# Designing a minibinder against receptor-type tyrosine-protein phosphatase S

The target is a fibronectin type-III domain of human receptor-type tyrosine-protein phosphatase S.

Target sequence: SPKNFKVKMIMKTSVLLSWEFPDNYNSPTPYKIQYNGLTLDVDGRTTKKLITHLKPHTFYNFVLTNRGSSLGGLQQTVTAWTAFN

Starting binder sequence: MQRKVFDEILKYLYSNIEYIKAKAIDEDVDEDGNFAIFVDTDKFVAVIVIDKKGNIITFAVKLKNKGSYRAIKVKNVKEFIKEFKKVLAQ

This is the structural model for those sequences.
């Protein structure tokens, strides 16, 4: 699983999320980010994703998991209030 | 036009990598097809977004000693470089 999932930057209608590759990451697997009832596929070779089309000054919960893990793979959660201005 | 603006910004960033002292320069394509560039340094994080028409629709900077970001409006790559140099000089 990826590690150190965090909010890197909070903007008015966007949030930059980041994470780190797992230790011993021999075969990158795709990830997914789930928020507000949506699922966004993310390439396993990346460590950042800009989430757009968010409402200003709104609470969001972002969940990062391995996309191919159907057997209850580890997940991480971060939260953010988007900026007002 | 989008690819050209994106490549010009990346060329500037990599050509000046020693002065920028970037820990990472990352790229993304969003669901609308906009190209994004992320610059991470010891002092700040920057996000630059270029739409399909080649407009720089986002240039946002967060100084790591501050709690909020600053949005900077730029009309073209030359103006982006001018404003980016001001960020570096902080």
């Amino acid at each position: 699983s990826p590690k150190n999932f965090k909010v890197k930057m909070i903007m008015k209608t966007s949030v930059l999320l980041s994470w780190e590759f797992p230790d011993n990451y021999n075969s990158p697997t795709p990830y997914k980010i789930q928020y507000n009832g949506l699922t966004l596929d993310v390439d396993g070779r990346t460590t950042k994703k800009l989430i757009t089309h968010l409402k200003p000054h709104t609470f969001y919960n972002f969940v990062l998991t391995n996309r191919g893990s159907s057997l209850g793979g580890l997940q991480q959660t971060v939260t953010a209030w988007t900026a007002f201005n | 036009m989008q690819r050209k603006v994106f490549d010009e910004i990346l060329k500037y960033l990599y050509s000046n990598i020693e002065y920028i002292k970037a820990k990472a320069i990352d790229e993304d394509v969003d669901e609308d097809g906009n190209f994004a560039i992320f610059v991470d340094t010891d002092k700040f994080v920057a996000v630059i977004v270029i739409d399909k028409k080649g407009n720089i629709i986002t240039f946002a900077v967060k100084l790591k000693n501050k709690g909020s970001y600053r949005a900077i409006k730029v009309k073209n790559v030359k103006e982006f470089i001018k404003e980016f140099k001001k960020v570096l000089a902080q």

Every structure and outcome described here is a prediction, and none rests on measurement.

## The binder's sheet and flanking loops

The first round applies T58N+K78E to the starting binder, and predicted binding is far weaker. Neither original residue is in steady contact with the target, yet the variant cannot be placed reliably. The contacts do not explain this loss.

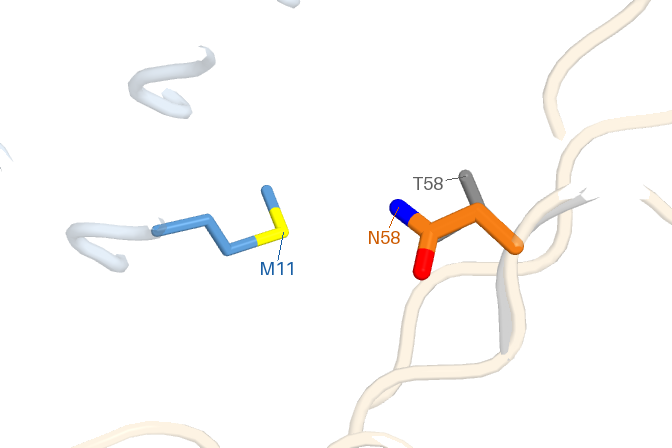
T58N near target M11, overlaid on the earlier pose, with the old side chain gray, the new one orange and the target blue. Here and below, any dashes link polar atoms that lie close in one sampled model; the description keeps to bonds found in a majority of the models.

Round 2, D32H+V47W+Y69V, is computed to be strongly unfavorable. In the starting binder, D32 hydrogen-bonds to target H53, V47 rests against target M11 and L50, and Y69 covers target M9, I10 and M11. No dependable arrangement emerges once all three are replaced, and their separate effects are unknown.

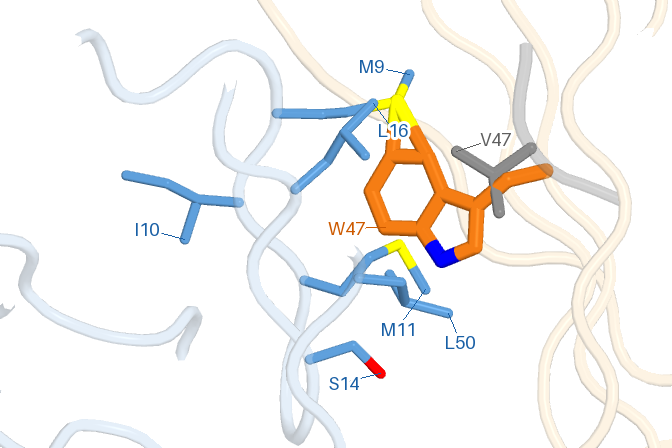
V47W among target M9, M11, L16 and L50.

With A24L+V49A+Y69E in round 3, predicted binding is again much weaker, and the pose is uncertain. Binder A24 and V49 only graze the target, whereas Y69 adds hydrogen bonds to the backbone of target K12 and N85 to its packing. A charged glutamate is probably a poor substitute for that ring.

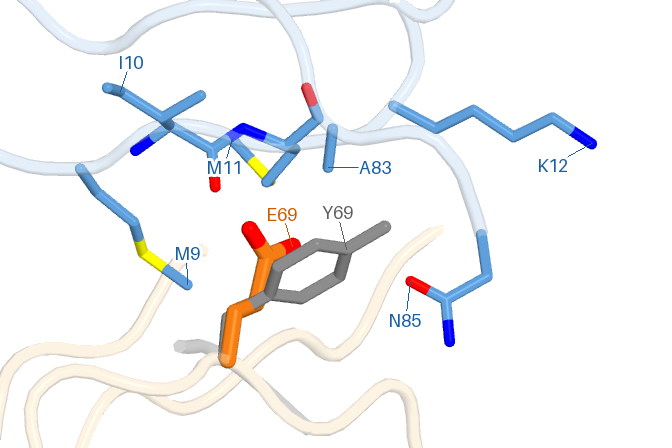
Y69E overlaid on the earlier pose, beside target M9, I10, M11, K12 and N85.

D40R+V47S, in round 4, is computed to be highly unfavorable and leaves the binder's position unresolved. Binder D40 originally forms a salt bridge with target K8, which arginine would be expected to repel. Serine at 47 also offers less nonpolar surface to target M11 and L50, so either change could be responsible.

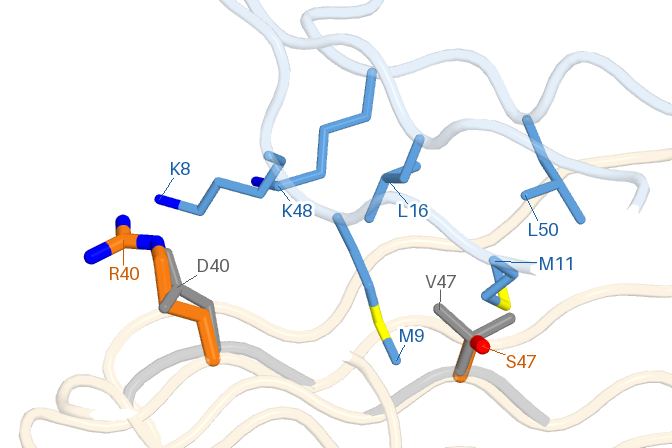
V47S and D40R superimposed on the earlier pose, with target K8, M11, K48 and L50.

Round 5 tries D32N+Y69W, and predicted binding is far weaker, with no trustworthy pose. Asparagine removes the charge beside target H53, while tryptophan enlarges the ring at binder position 69 and lacks its hydroxyl. Chemical resemblance appears insufficient at one or both sites.

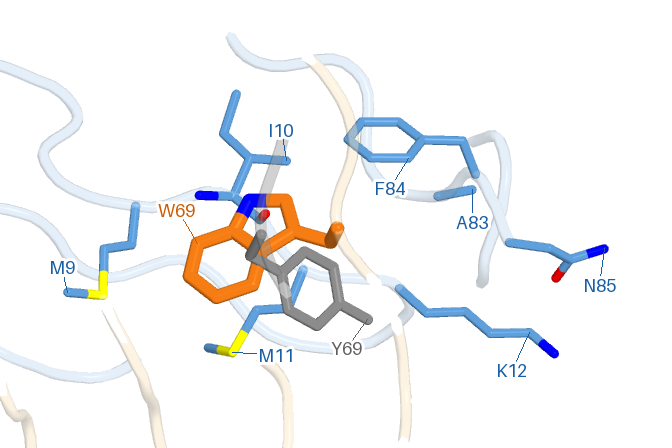
Y69W beside target M9, M11, K12, F84 and N85.

V61F+Y69L likewise makes predicted binding much weaker in round 6. Binder V61 only brushes target M9, so the lost tyrosine contacts are a plausible cause, although the variant's placement is too uncertain to tell. The starting design remains the running best.

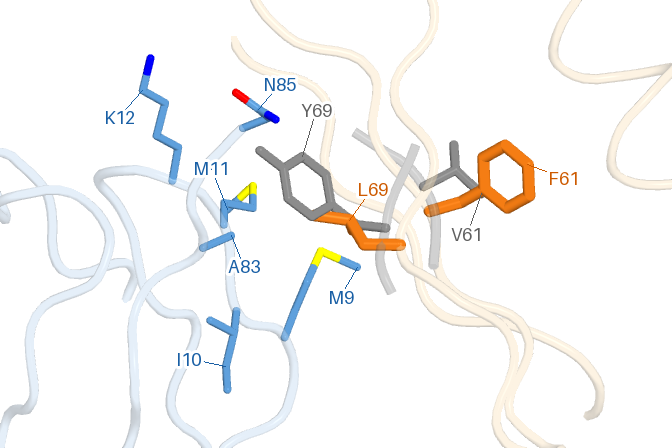
Y69L and V61F with target M9, I10, M11 and K12.

## Around target M9, M11 and K48

Round 7 introduces D26S+A60S, and predicted binding is stronger. Binder position 26 gives up its salt bridge with target K48 and now scarcely reaches it. Binder S60 lies against target M11 as alanine did, and binder V45 gains contact with target M9. Slight resettling of the sheet may outweigh the lost bridge, though neither serine can be credited alone. Both enter the running best.

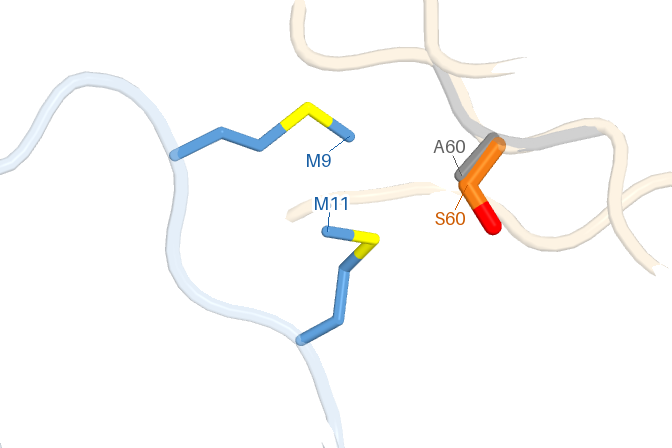
A60S beside target M9 and M11.

After A22P+K62M in round 8, predicted binding is essentially unchanged, and the pair is not kept. Binder position 22 remains out of steady contact, and methionine at 62 meets target M9 as lysine did. That contact seems to need no positive charge.

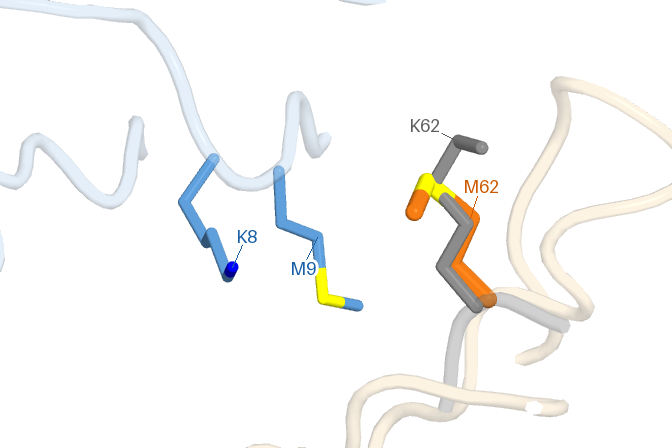
K62M near target K8 and M9.

V47I+V61K is computed to be unfavorable in round 9. Isoleucine retains target M11 and L50 and also reaches M9 and L16, while the new lysine leans on target M9. Binder D40 gains a salt bridge with target K48, and binder F59 meets target M11. However, binder V45 and S60 lose their methionine contacts, and binder D28 loses a hydrogen bond to the backbone of target L50. The added contacts may come at the expense of a better overall fit.

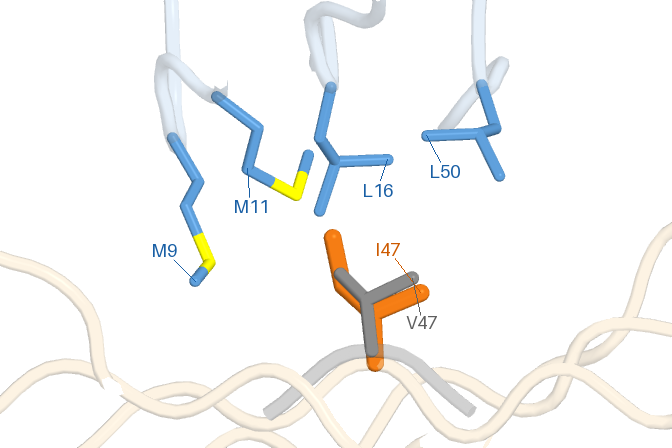
V47I among target M9, M11, L16 and L50.

Predicted binding is far weaker with A36S+D40E+S60M in round 10, and no reliable complex results. Binder A36 hardly meets target L50, but the other changes lengthen side chains already engaged with target K8 and M11. Altered salt-bridge geometry or crowding could account for the loss.

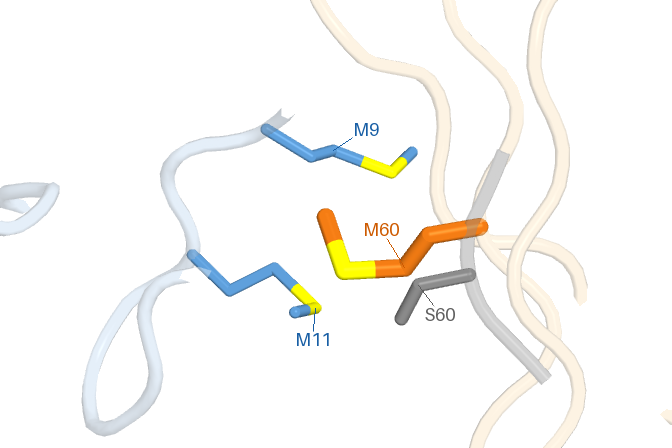
S60M beside target M9 and M11.

## The binder's periphery and fourth strand

Round 11, N16Q+K23D, is computed to be favorable, and both changes are carried forward. Neither position steadily touches the target before or after. Elsewhere, binder D40 gains packing and a salt bridge with target K48, while binder D28 loses its hydrogen bond to the backbone of target L50. A more negative binder may suit this lysine-rich surface, but direct contacts offer no explanation.

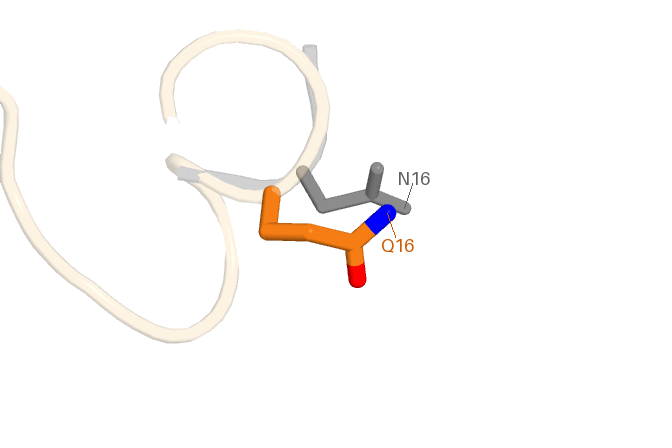
N16Q, with no target residue near enough to be drawn.

K62L+L63R leaves predicted binding about the same in round 12 and is not adopted. Leucine preserves the contact with target M9, and binder position 63 engages the target with neither side chain.

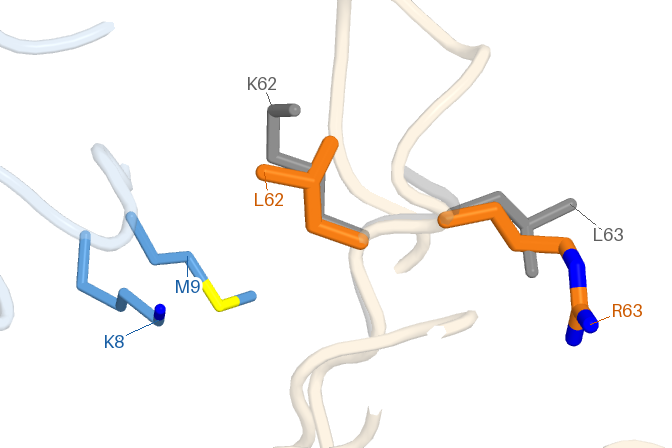
K62L and L63R near target K8 and M9.

In round 13, D30A+Y69F makes predicted binding weaker. Phenylalanine still covers target M9 and M11 and reaches A83, but the hydrogen bond to the backbone of target K12 disappears. This suggests a role for the tyrosine hydroxyl, although D30A simultaneously removes a charge and a glancing contact with target T52.

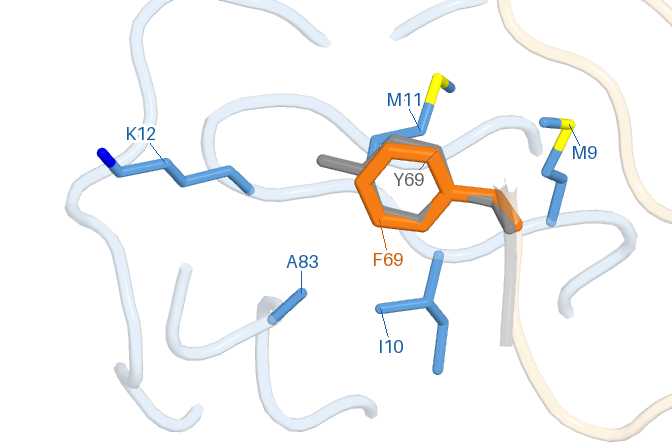
Y69F with target M9, M11, K12 and A83.

Round 14 brings S60W+K64D, which is computed to be strongly unfavorable. Tryptophan touches target M11 and extends to S14, while binder V47 exchanges target M11 and L50 for M9, and binder D40 loses its packing against target K8. Since K64D removes a like charge near that lysine, the likelier cause is the bulky ring displacing its neighbors.

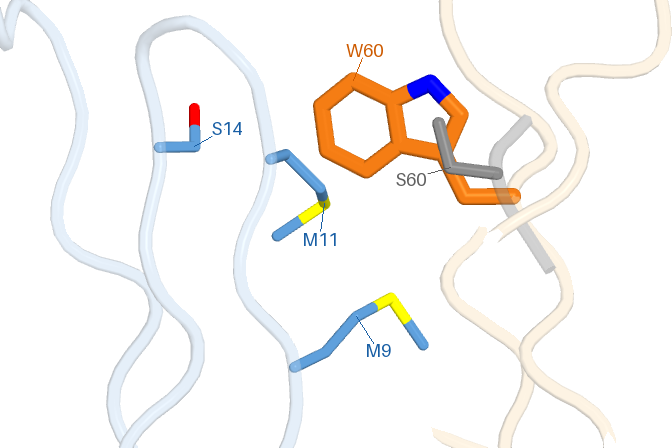
S60W beside target M9, M11 and S14.

## The hydrophobic center and its lysine border

F38Y+D40S+V47M gives much weaker predicted binding in round 15, without a credible pose. In the running best, F38 sits against target L16, K48 and L50, and binder D40 bridges target K8 and K48. The changes bring a hydroxyl to a largely nonpolar patch, remove the bridging charge and lengthen residue 47, and any of these could be costly.

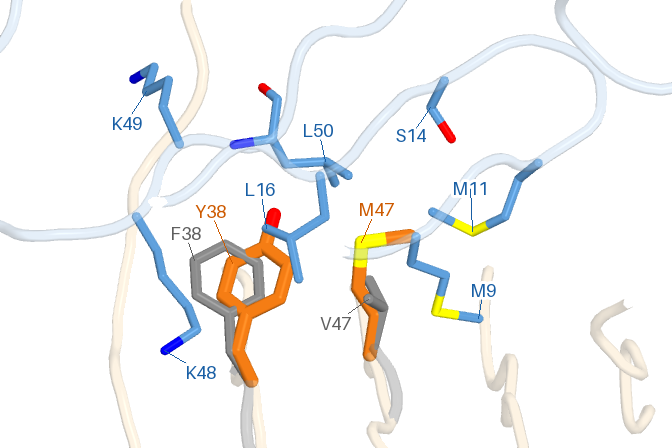
F38Y and V47M overlaid on the earlier pose, with target M11, L16, K48 and L50.

With A36N+K62L+K64E in round 16, predicted binding is stronger, and this variant becomes the running best. Binder N36 lightly touches target L50, and binder L62 keeps the contact with target M9. Glutamate at 64 finds no steady partner but removes a positive charge near target K8.

Binder E31 also gains a salt bridge with target K49, and binder V47 reaches target M9 and L16, while binder D28 and D40 lose packing against target K49 and K8, respectively. Relief of repulsion plausibly contributes, although no variant isolates it.

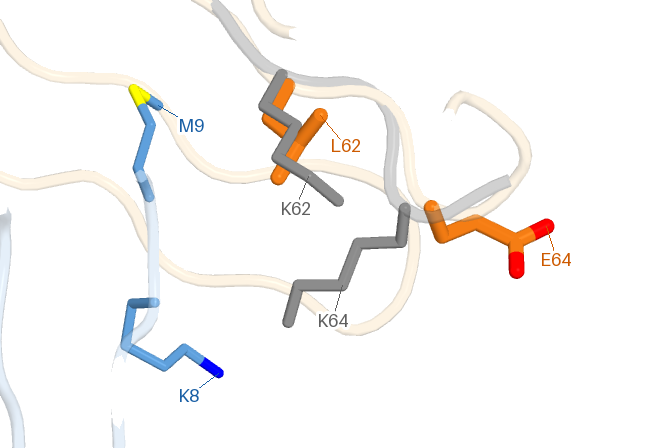
K62L and K64E near target K8 and M9.

A46Q+V47Y, in round 17, is computed to be highly unfavorable and yields no dependable placement. Binder A46 only skims target M9, but V47 now nestles among target M9, M11, L16 and L50. Tyrosine probably fits that space poorly.

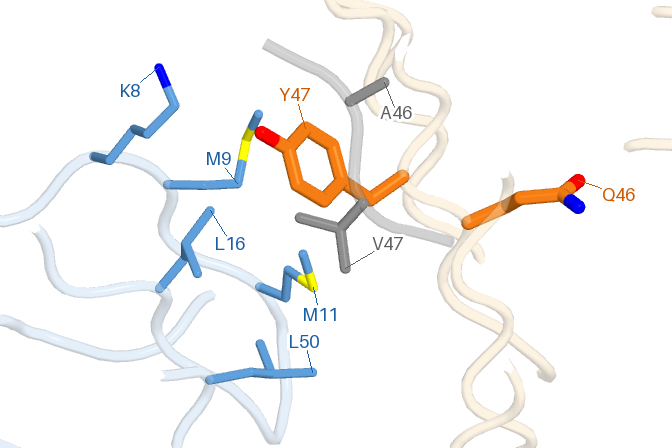
V47Y and A46Q with target M9, M11, L16 and L50.

Round 18 tests K4E+K52E+L62K, and predicted binding hardly moves, so the running best stands. Binder positions 4 and 52 remain without steady contacts, and the restored lysine meets target M9 as leucine did. Extra negative charge is evidently not always a benefit.

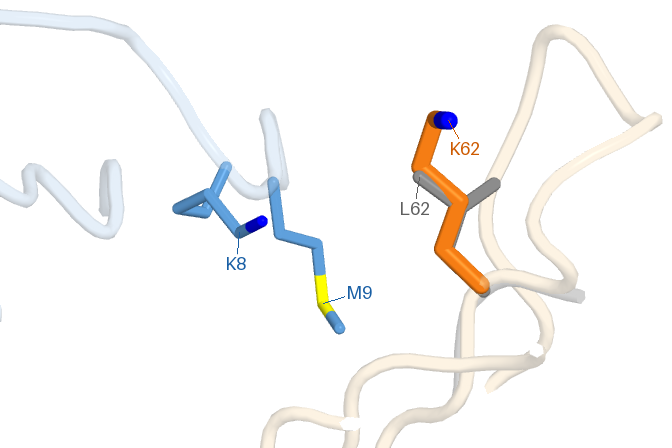
L62K near target K8 and M9.

For F38G+V45L in round 19, predicted binding is far weaker and the pose is unresolved. Glycine removes the ring that covers target L16, K48 and L50. This is the likelier cause, though enlarging binder V45 beside target M9 may contribute.

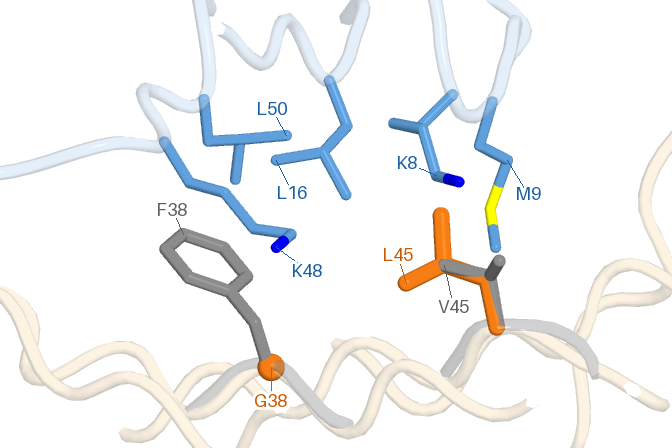
V45L and F38G superimposed on the earlier pose, with target M9, L16, K48 and L50.

## The interface as a whole

The overall best design comes from round 16 and carries N16Q+K23D+D26S+A36N+A60S+K62L+K64E. Its predicted binding is far stronger than that of the starting design, and its interface is modelled with confidence.

Final binder sequence: MQRKVFDEILKYLYSQIEYIKADAISEDVDEDGNFNIFVDTDKFVAVIVIDKKGNIITFSVLLENKGSYRAIKVKNVKEFIKEFKKVLAQ

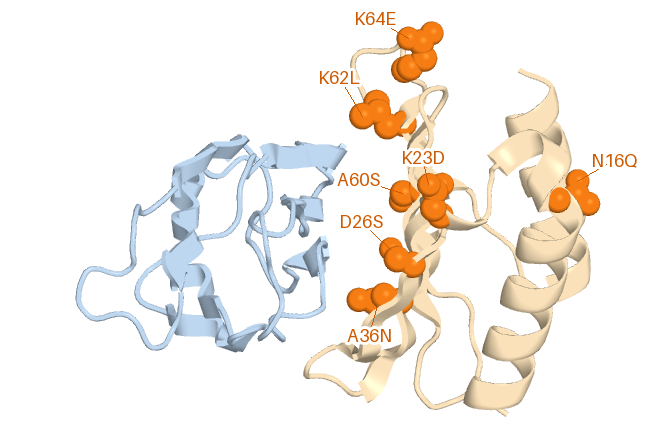
The final complex, with the target pale blue, the binder pale orange and the side chains that differ from the start as orange spheres.

The predictions favor a closely fitted hydrophobic center, with binder F38 against target L16, K48 and L50, and a compact V47 among target M9, M11, L16 and L50. They also favor tyrosine at binder position 69, which both covers target M9 through M11 and hydrogen-bonds to the backbone of target K12. Binder V45 and residue 62 add packing against target M9, with lysine, methionine or leucine all tolerated at 62. Binder position 60 appears best kept small.

Around this center, the favored design is acidic and polar. Binder D40 pairs with target K8 and K48, binder D28 and E31 pair with target K49, and binder D32 hydrogen-bonds to target H53.

Because every round combines changes, preferences at single positions remain inferences. Within that limit, the predictions argue against adding bulk at binder positions 47 and 60, against replacing binder D32, F38, D40, V47 or Y69 even with close relatives, and more tentatively against placing positive charge beside target K8.